A binder for this site on a thioesterase domain-containing protein from Alphaproteobacteria faced a problem of mixed chemistry. The surface, built largely from loops and strands, interspersed proline, alanine and other nonpolar residues with charged side chains and backbone polar groups. Covering the nonpolar patches would also strip water from their polar neighbours, a cost that hydrogen bonds or ion pairs would have to repay.

The target sequence was: MPSWGNILKRIEKGEMEKAPPHVTALNLYAGKLTVLEPGRIRYDWPVDPAYMNPVAVFGGYLATLADQTCSFALMTMLKDDQNFTTVDLQMHFFRPVTEGVLACEGHVLNVSKTQAYVEAVFTNGDGKLALKARAVERIIPA

The starting design was a 114-residue nanobody: QVQLVESGGGLVQAGGSLRLSCAASGSTSGIIIMGWYRQAPGKQRELVAAIFDTGGIAYADSVKGRFTLSRDNAKNTVYLQMNSLKPEDTAVYYCNVYAGGDYWGQGTQVTVSS

Structure prediction before any mutation:
């Protein structure tokens, strides 16, 4: 049974030696949780040129970060006997991400017994909005 | 495991310069990211600059153009050259290394007086 609070604390400390394979494969350890509060997280991701196409960070990778950001936010609200799965993730891209540090903020908008609505808002280092994402999460027994 | 030795902090007048260094030792073959974070009183810790094993460098917008991060791969050491310092740069600066896990220095105080 996951202890979501303990998992998030380890991520904040960077203790991810036993991270799921996708974290390692997608280099999700590169960012750091800098805010960890009920229903609200911030994950600062240093822009890695390895994920850029000739123009900007690949949009699919930004969606990966958004999926994680929404998941971290929901994990702050889950009980230890709950699990979840993403059933919808929508992305709206407003500005390219090309350099610096991307501020990835997650906010739980609503949690019911069986569903959660979560928003991610990514801001470039210059303070300008890069993207918004919305996730619908189905809450299931652990 | 990775051990970190930081140096170079101190007190400086606005407009001045400081150079921080952080040497990593121990199990250094798995180092992927090295860099610096800072934390001012009452504020959240924030990334200042990071260098990736591929050579790419990311800077916080607030320091871009004033700070330069460099790495001596042979010594597993990163240097943060801080120029045109402002009172807003006053913070404890922490070396950070990612090598399968995060390793943090003890922090060095940088104080920029007006």
């Amino acid at each position: 049974m996951p202890s979501w609070g303990n998992i998030l604390k380890r991520i904040e400390k960077g203790e991810m030696e036993k991270a799921p394979p996708h974290v390692t494969a997608l280099n999700l350890y590169a960012g750091k949780l800098t805010v960890l509060e009920p229903g609200r997280i911030r994950y600062d991701w240093p822009v890695d040129p390895a994920y850029m196409n000739p123009v900007a960070v690949f949009g699919g990778y930004l969606a990966t970060l958004a999926d994680q950001t929404c998941s971290f936010a929901l994990m702050t609200m889950l009980k230890d006997d709950q699990n979840f799965t993403t059933v919808d993730l929508q992305m709206h891209f407003f500005r390219p991400v090309t350099e610096g540090v991307l501020a990835c903020e997650g906010h739980v908008l609503n949690v019911s017994k069986t569903q959660a609505y979560v928003e991610a808002v990514f801001t470039n280092g210059d303070g300008k909005l890069a993207l918004k994402a919305r996730a619908v999460e189905r809450i299931i027994p652990a | 495991q990775v051990q970190l030795v930081e140096s170079g902090g101190g007190l400086v007048q606005a407009g001045g310069s400081l150079r921080l260094s952080c040497a990593a030792s121990g199990s250094t073959s798995g180092i992927i990211i090295m860099g610096w974070y800072r934390q001012a009183p009452g504020k959240q810790r924030e990334l200042v600059a990071a260098i990736f094993d591929t050579g790419g460098i990311a800077y916080a917008d607030s320091v871009k153009g004033r700070f330069t991060l460099s790495r001596d791969n042979a010594k597993n050491t990163v240097y943060l050259q801080m120029n045109s310092l402002k009172p807003e740069d006053t913070a404890v600066y922490y070396c950070n290394v990612y090598a399968g896990g995060d390793y943090w220095g003890q922090g060095t105080q940088v104080t920029v007086s007006s």

Residues were numbered sequentially along each chain, not by an antibody scheme, and those not labelled as the target's belong to the binder. A script chose the mutations, and each variant was built from and compared with the current lead, initially the starting design. All structures, and all judgements of whether binding rose, fell or held steady, came from computation rather than measurement.

## Variant 1: I32N and I33R

Two CDR1 isoleucines were replaced: I32, which lay against target Y29, and I33, which lay against target A30. Predicted affinity decreased sharply. The variant could not be placed reliably on the target, so its contacts were unknown. Exchanging nonpolar side chains for an amide and a cation plausibly made this patch costlier to bury.

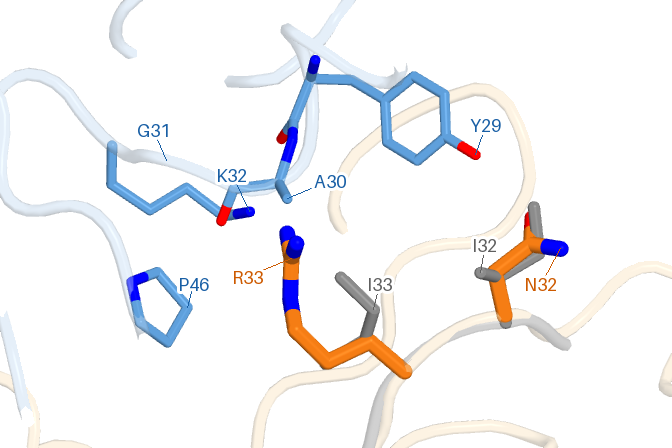
I32N and I33R overlaid on the earlier pose near target Y29 and A30, with old side chains gray, new ones orange and target residues blue. Each close-up shows one of several predicted models, with close polar atoms joined by dashes; the description keeps to bonds found in a majority of the models.

## Variant 2: F52W and G101R

In CDR2, F52 rested along target P46, V47, D48 and P49, while G101 in CDR3 only grazed target G14. Enlarging both was computed to be highly unfavorable, and no dependable binding geometry emerged. The indole may have been too bulky for the target loop, although this variant alone could not exclude the arginine as the cause.

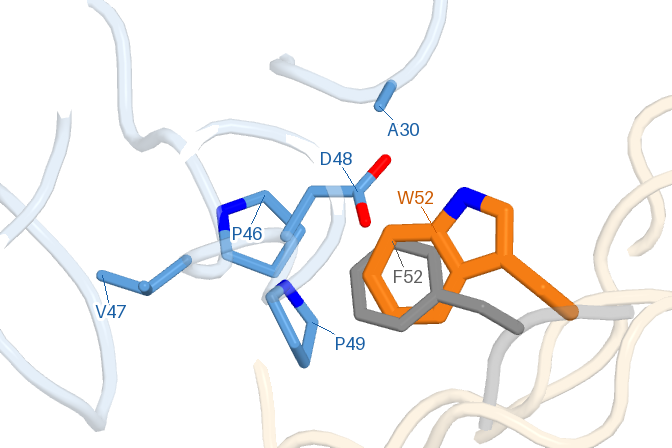
F52W beside target A30 and the stretch from P46 to P49.

## Variant 3: F52Y and G101R

The ring of F52, lying along target P46 to P49, received a hydroxyl, and G101, near target G14, again became arginine. Predicted affinity increased, and this variant became the current lead.

Y52 contacted target A30, P46 and D48 and hydrogen-bonded to the backbone of target P46. R101 formed a salt bridge with target E15, and the unchanged A50 gained contact with target P46. Since variant 2 also carried R101, tyrosine was clearly preferred over tryptophan, probably because it kept a phenyl-sized ring while satisfying a backbone polar group. The gain over the starting design could have come from either mutation or both.

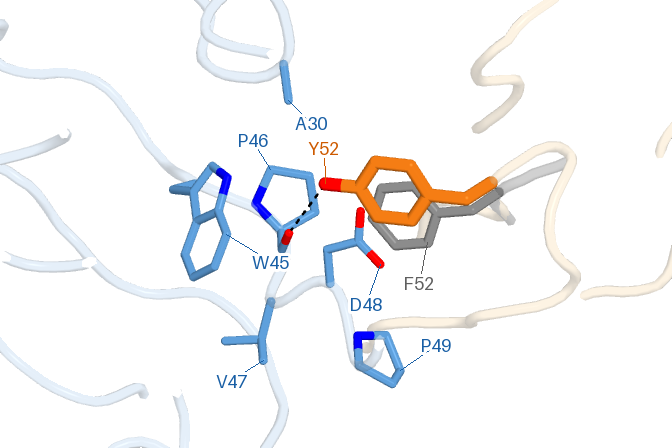
F52Y with target A30, P46 and D48.

## Variant 4: A58G and N96L

A58 in CDR2 set its methyl group against target P46, and N96 in CDR3 made marginal contact with target K32. With glycine and leucine in their places, the variant greatly underperformed in silico and yielded no trustworthy complex. Glycine may have removed useful packing and loosened the backbone, or leucine may have been a poor neighbour for the charged lysine.

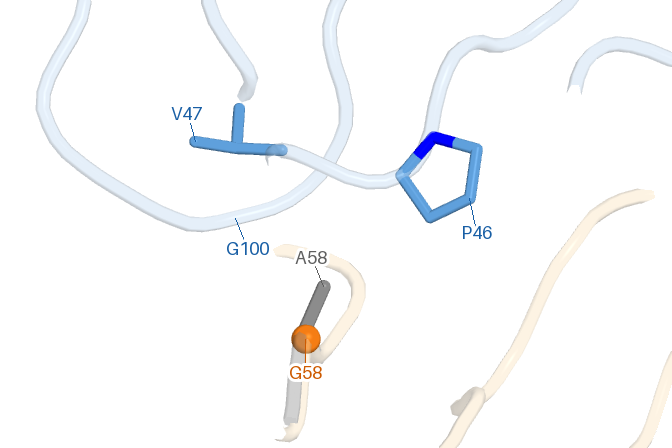
A58G superimposed on the earlier pose, near target P46, V47 and G100.

## Variant 5: A50F and Y52N

Both mutations fell in CDR2 beside target P46, which A50 touched and Y52 engaged through packing and a hydrogen bond. The pair was computed to be strongly unfavorable. No reliable contacts could be assigned, but asparagine presumably lacked the reach and flat surface of tyrosine, and phenylalanine may have crowded a space that suited alanine.

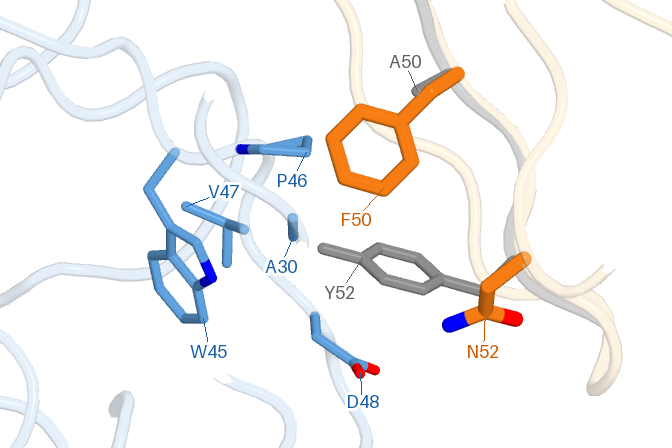
A50F and Y52N laid over the earlier pose, with target A30, P46 and D48.

## Variant 6: N96G and Y98L

Within CDR3, N96 lost the side chain that brushed target K32, and Y98, which sat against target M16 and Y29, became leucine. A large decrease in predicted affinity followed, with the binder's position left uncertain. Leucine may have matched that surface less well than a planar ring, or glycine may have made the loop too flexible.

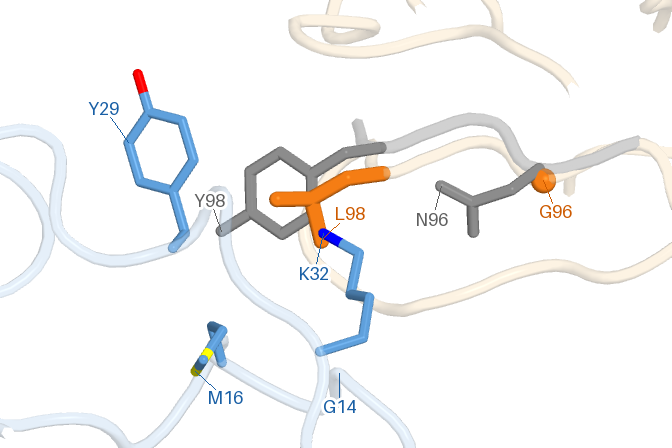
N96G and Y98L on the earlier pose, beside target M16, Y29 and K32.

## Variant 7: I33Y and Y59R

In the current lead, I33 contacted target Y29 and A30, while Y59 of CDR2 skimmed target G100 and V101. The tyrosine and arginine substitutions underperformed by a wide margin in silico. Without a credible model of the complex the cause stayed open, although excess bulk at position 33 was one possibility.

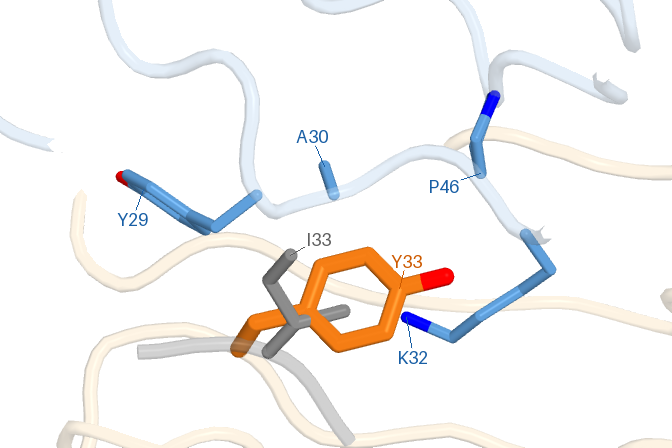
I33Y among target Y29, A30, K32 and P46.

## Variant 8: Y98H and G100D

Histidine replaced Y98, which lay against target M16 and Y29, and aspartate replaced G100, a CDR3 residue at the fringe of target M16 and E17. The combination was computed to be favorable and was carried forward as the current lead, together with Y52 and R101.

H98 retained the contacts of the tyrosine and also reached target G14. D100 formed a main-chain hydrogen bond with the backbone of target M16, while D102 shifted its packing and backbone hydrogen bond from target G14 to K13. CDR3 thus seemed to have settled into better register with the target backbone, though the contributions of the two mutations could not be separated.

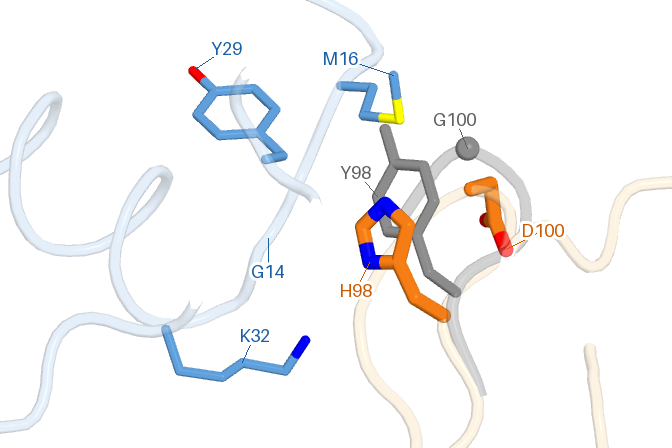
Y98H and G100D with target G14, M16, Y29 and K32.

## Variant 9: I33W and D100H

By this stage I33 only lightly touched target A30 and P46, and D100 held its backbone hydrogen bond to target M16. Introducing tryptophan and histidine decreased predicted affinity substantially.

W33 hydrogen-bonded to the backbone of target A30 and contacted target K32 and P46, while H100 preserved the backbone bond and reached target Y29. Despite further gains elsewhere, H98 lost target G14 and D102 lost target K13. The added contacts may have come at the expense of a more valuable CDR3 arrangement.

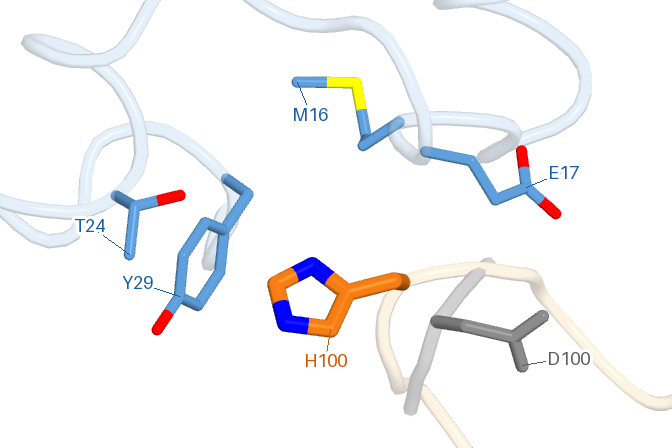
D100H beside target M16, E17, T24 and Y29.

## Variant 10: I32V and A50Q

I32, now at the edge of target M16 and N27, was shortened, and A50, in slight contact with target P46, was lengthened. The result was computed to be markedly unfavorable.

V32 met target Y29, I33 regained target Y29 and A30, and Q50 lay against target P46 while hydrogen-bonding to the backbone of target A30. However, Y52 lost its packing against target P46, and D102 lost both its backbone bond to target K13 and its packing against target K32. Glutamine may have competed with Y52 for the proline and shifted the binder.

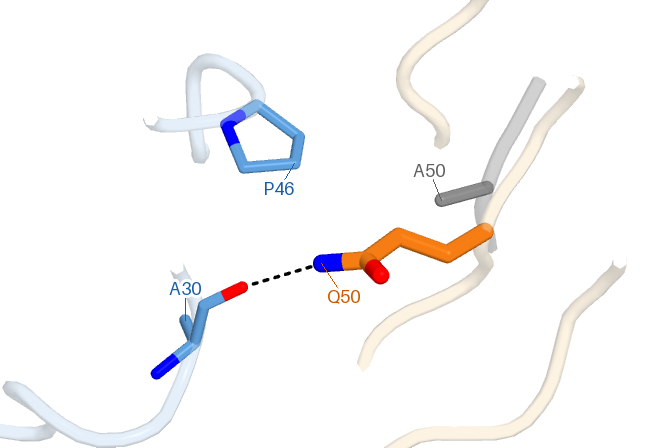
A50Q with target A30 and P46.

## Variant 11: I33K and N96Y

Lysine replaced I33, on the margin of target A30 and P46, and tyrosine replaced N96, just within reach of target K32. This variant fell far short of the current lead in silico, and its binding mode was unresolved. Repulsion between K33 and target K32, or crowding by the new ring, could have been responsible.

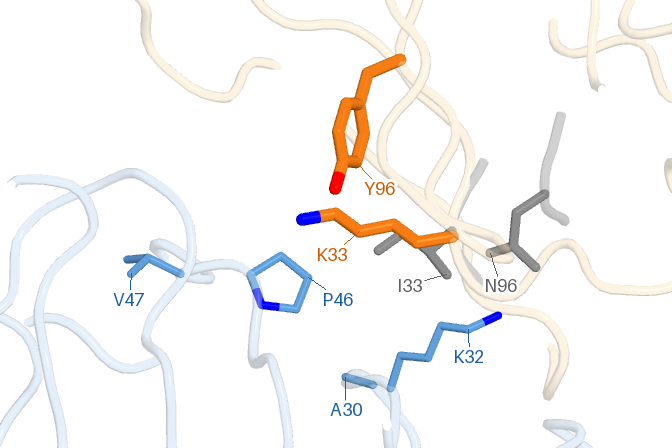
I33K and N96Y near target A30, K32 and P46.

## Variant 12: Y52R and N96H

Y52 covered target A30, P46 and D48 and bonded to the proline's backbone, whereas N96 scarcely met target K32. Predicted affinity dropped steeply when they became arginine and histidine. No convincing complex was obtained. Arginine can donate hydrogen bonds, but its flexible chain was probably a poor substitute for a rigid ring against proline, and H96 may have added to the loss.

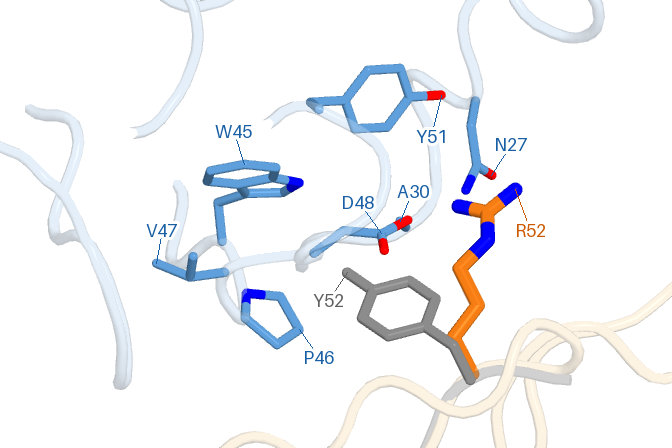
Y52R overlaid on the earlier pose, near target A30, P46 and D48.

## Variant 13: Y59L and R101K

Y59, in glancing contact with target G100 and V101, became leucine, and R101, which lay against target E15, became lysine. Predicted affinity was essentially unchanged, and the current lead was retained. Each new residue reproduced the contacts of the old one, although framework W104 lost its contact with target K32. The tolerance probably reflected the peripheral location of position 59 and the conserved positive charge at 101.

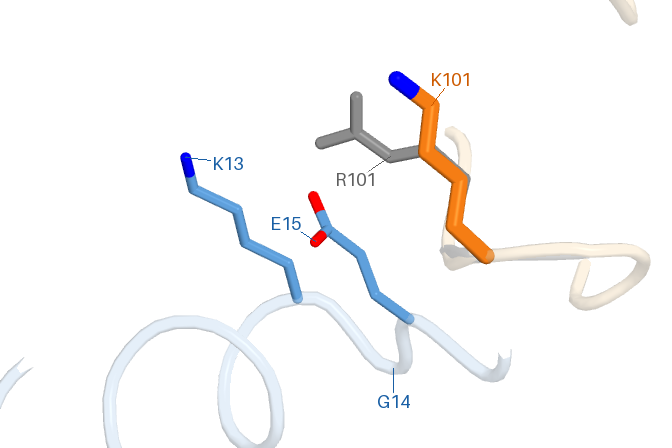
R101K beside target K13, G14 and E15.

## Variant 14: I32Y and G56F

Aromatic rings were introduced at I32, which grazed target M16 and N27, and at G56 in CDR2, which grazed target P49. The change was computed to be very unfavorable and left no well-defined interface. Light contact did not necessarily mean spare room: either ring might have clashed, or CDR2 might have needed the backbone freedom of glycine.

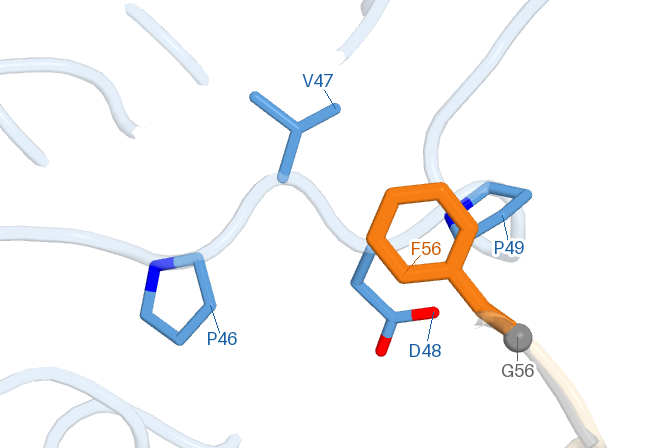
G56F placed on the earlier pose, alongside target P46 to P49.

## Variant 15: Y52G and Y59W

Y52 lost the side chain that engaged target A30, P46 and D48, and Y59, bordering target G100 and V101, was enlarged. The variant underperformed severely in silico. The nanobody adopted a different pose, with G52 in faint contact with target L36, E37 and P38, and W59 lacking any consistent partner. This suggested that the ring at 52 had helped to locate the binder, although W59 could also have contributed to the move.

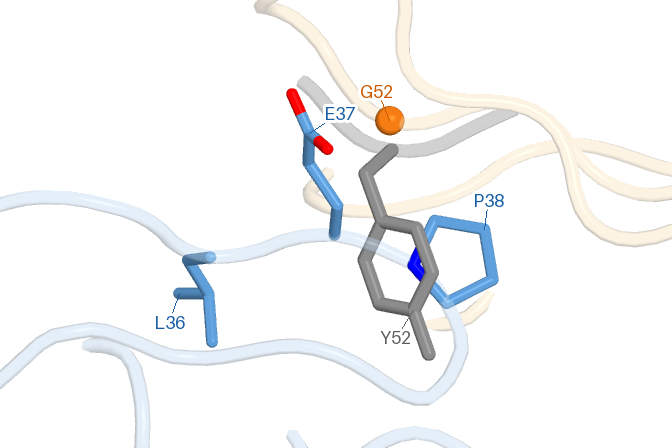
Y52G near target L36, E37 and P38, with the earlier binder superimposed on the variant's pose.

## Variant 16: I33N and D102E

I33 lay at the periphery of target A30 and P46. D102 contacted target K13 and K32, forming a backbone hydrogen bond with the former and a salt bridge with the latter. Asparagine and glutamate at these positions greatly decreased predicted affinity, and the modelled complex was too uncertain to interpret. Glutamate's extra methylene may have misplaced the conserved charge, but the loss of isoleucine was an equally plausible cause.

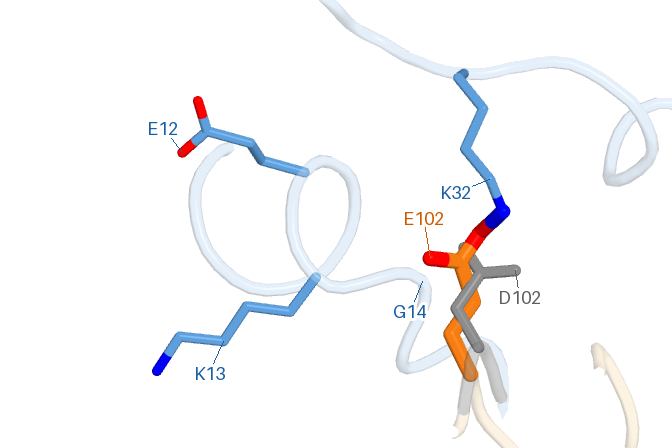
D102E with target E12, K13, G14 and K32.

## Variant 17: I33E and Y52K

Charged residues replaced I33, which lightly touched target A30 and P46, and Y52, which pressed against both and against target D48. The pair was computed to be strongly unfavorable, with no dependable placement on the target. Burying charges against alanine and proline was probably costly, as was giving up the tyrosine ring.

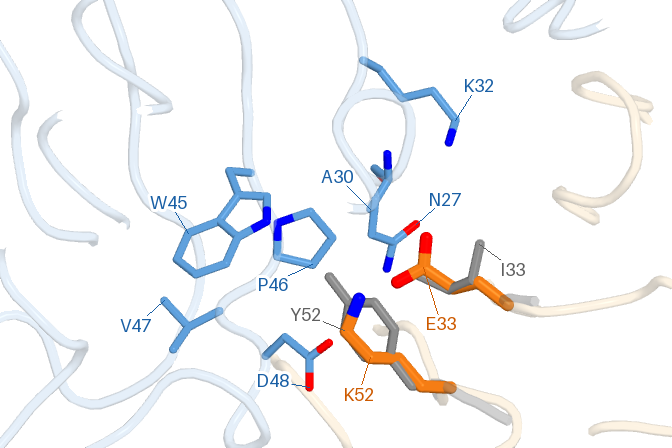
I33E and Y52K laid over the earlier pose, near target A30, K32, P46 and D48.

## The final design and the preferences of the site

The best design overall was variant 8, carrying F52Y, Y98H, G100D and G101R. It far outperformed the starting design in silico, although its interface was predicted with only moderate confidence.

Its sequence was: QVQLVESGGGLVQAGGSLRLSCAASGSTSGIIIMGWYRQAPGKQRELVAAIYDTGGIAYADSVKGRFTLSRDNAKNTVYLQMNSLKPEDTAVYYCNVHADRDYWGQGTQVTVSS

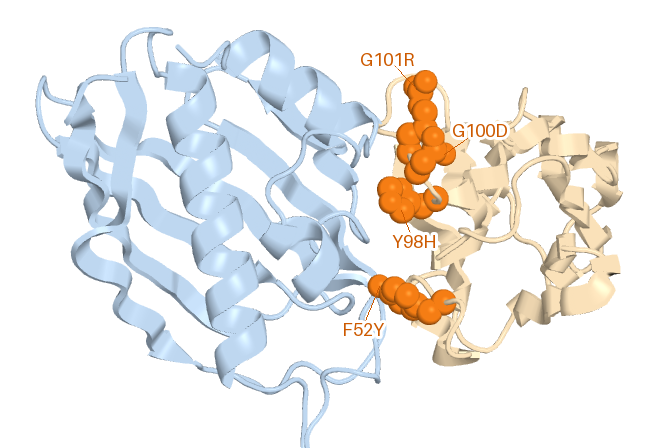
The final complex, with the target pale blue, the binder pale orange and the side chains that differ from the start as orange spheres.

The predictions favored a binder that held two regions of the target at once. Around target P46, they favored tyrosine at 52, which offered both a flat ring and a hydrogen bond to the backbone, with small alanines at 50 and 58. Along target K13 to M16, they favored a CDR3 with a compact ring at 98, backbone pairing through D100 and D102, and arginine or lysine at 101 beside target E15. D102 also supplied the counter-charge for target K32. Framework residues, never varied, completed the interface: Y37 and W104 against target K32, L47 against target P46 and V101, D61 against target G125, and K64 paired with target E99.

The predictions also favored keeping the isoleucines at 32 and 33, N96 and G56, despite their slight contacts. Every variant that altered one of them fared much worse, though paired mutations prevented individual blame. On this computed evidence, the changes to avoid were a larger or nonaromatic residue at 52, polar or bulky residues at 33, and new contacts gained at the cost of the CDR3 backbone pairing.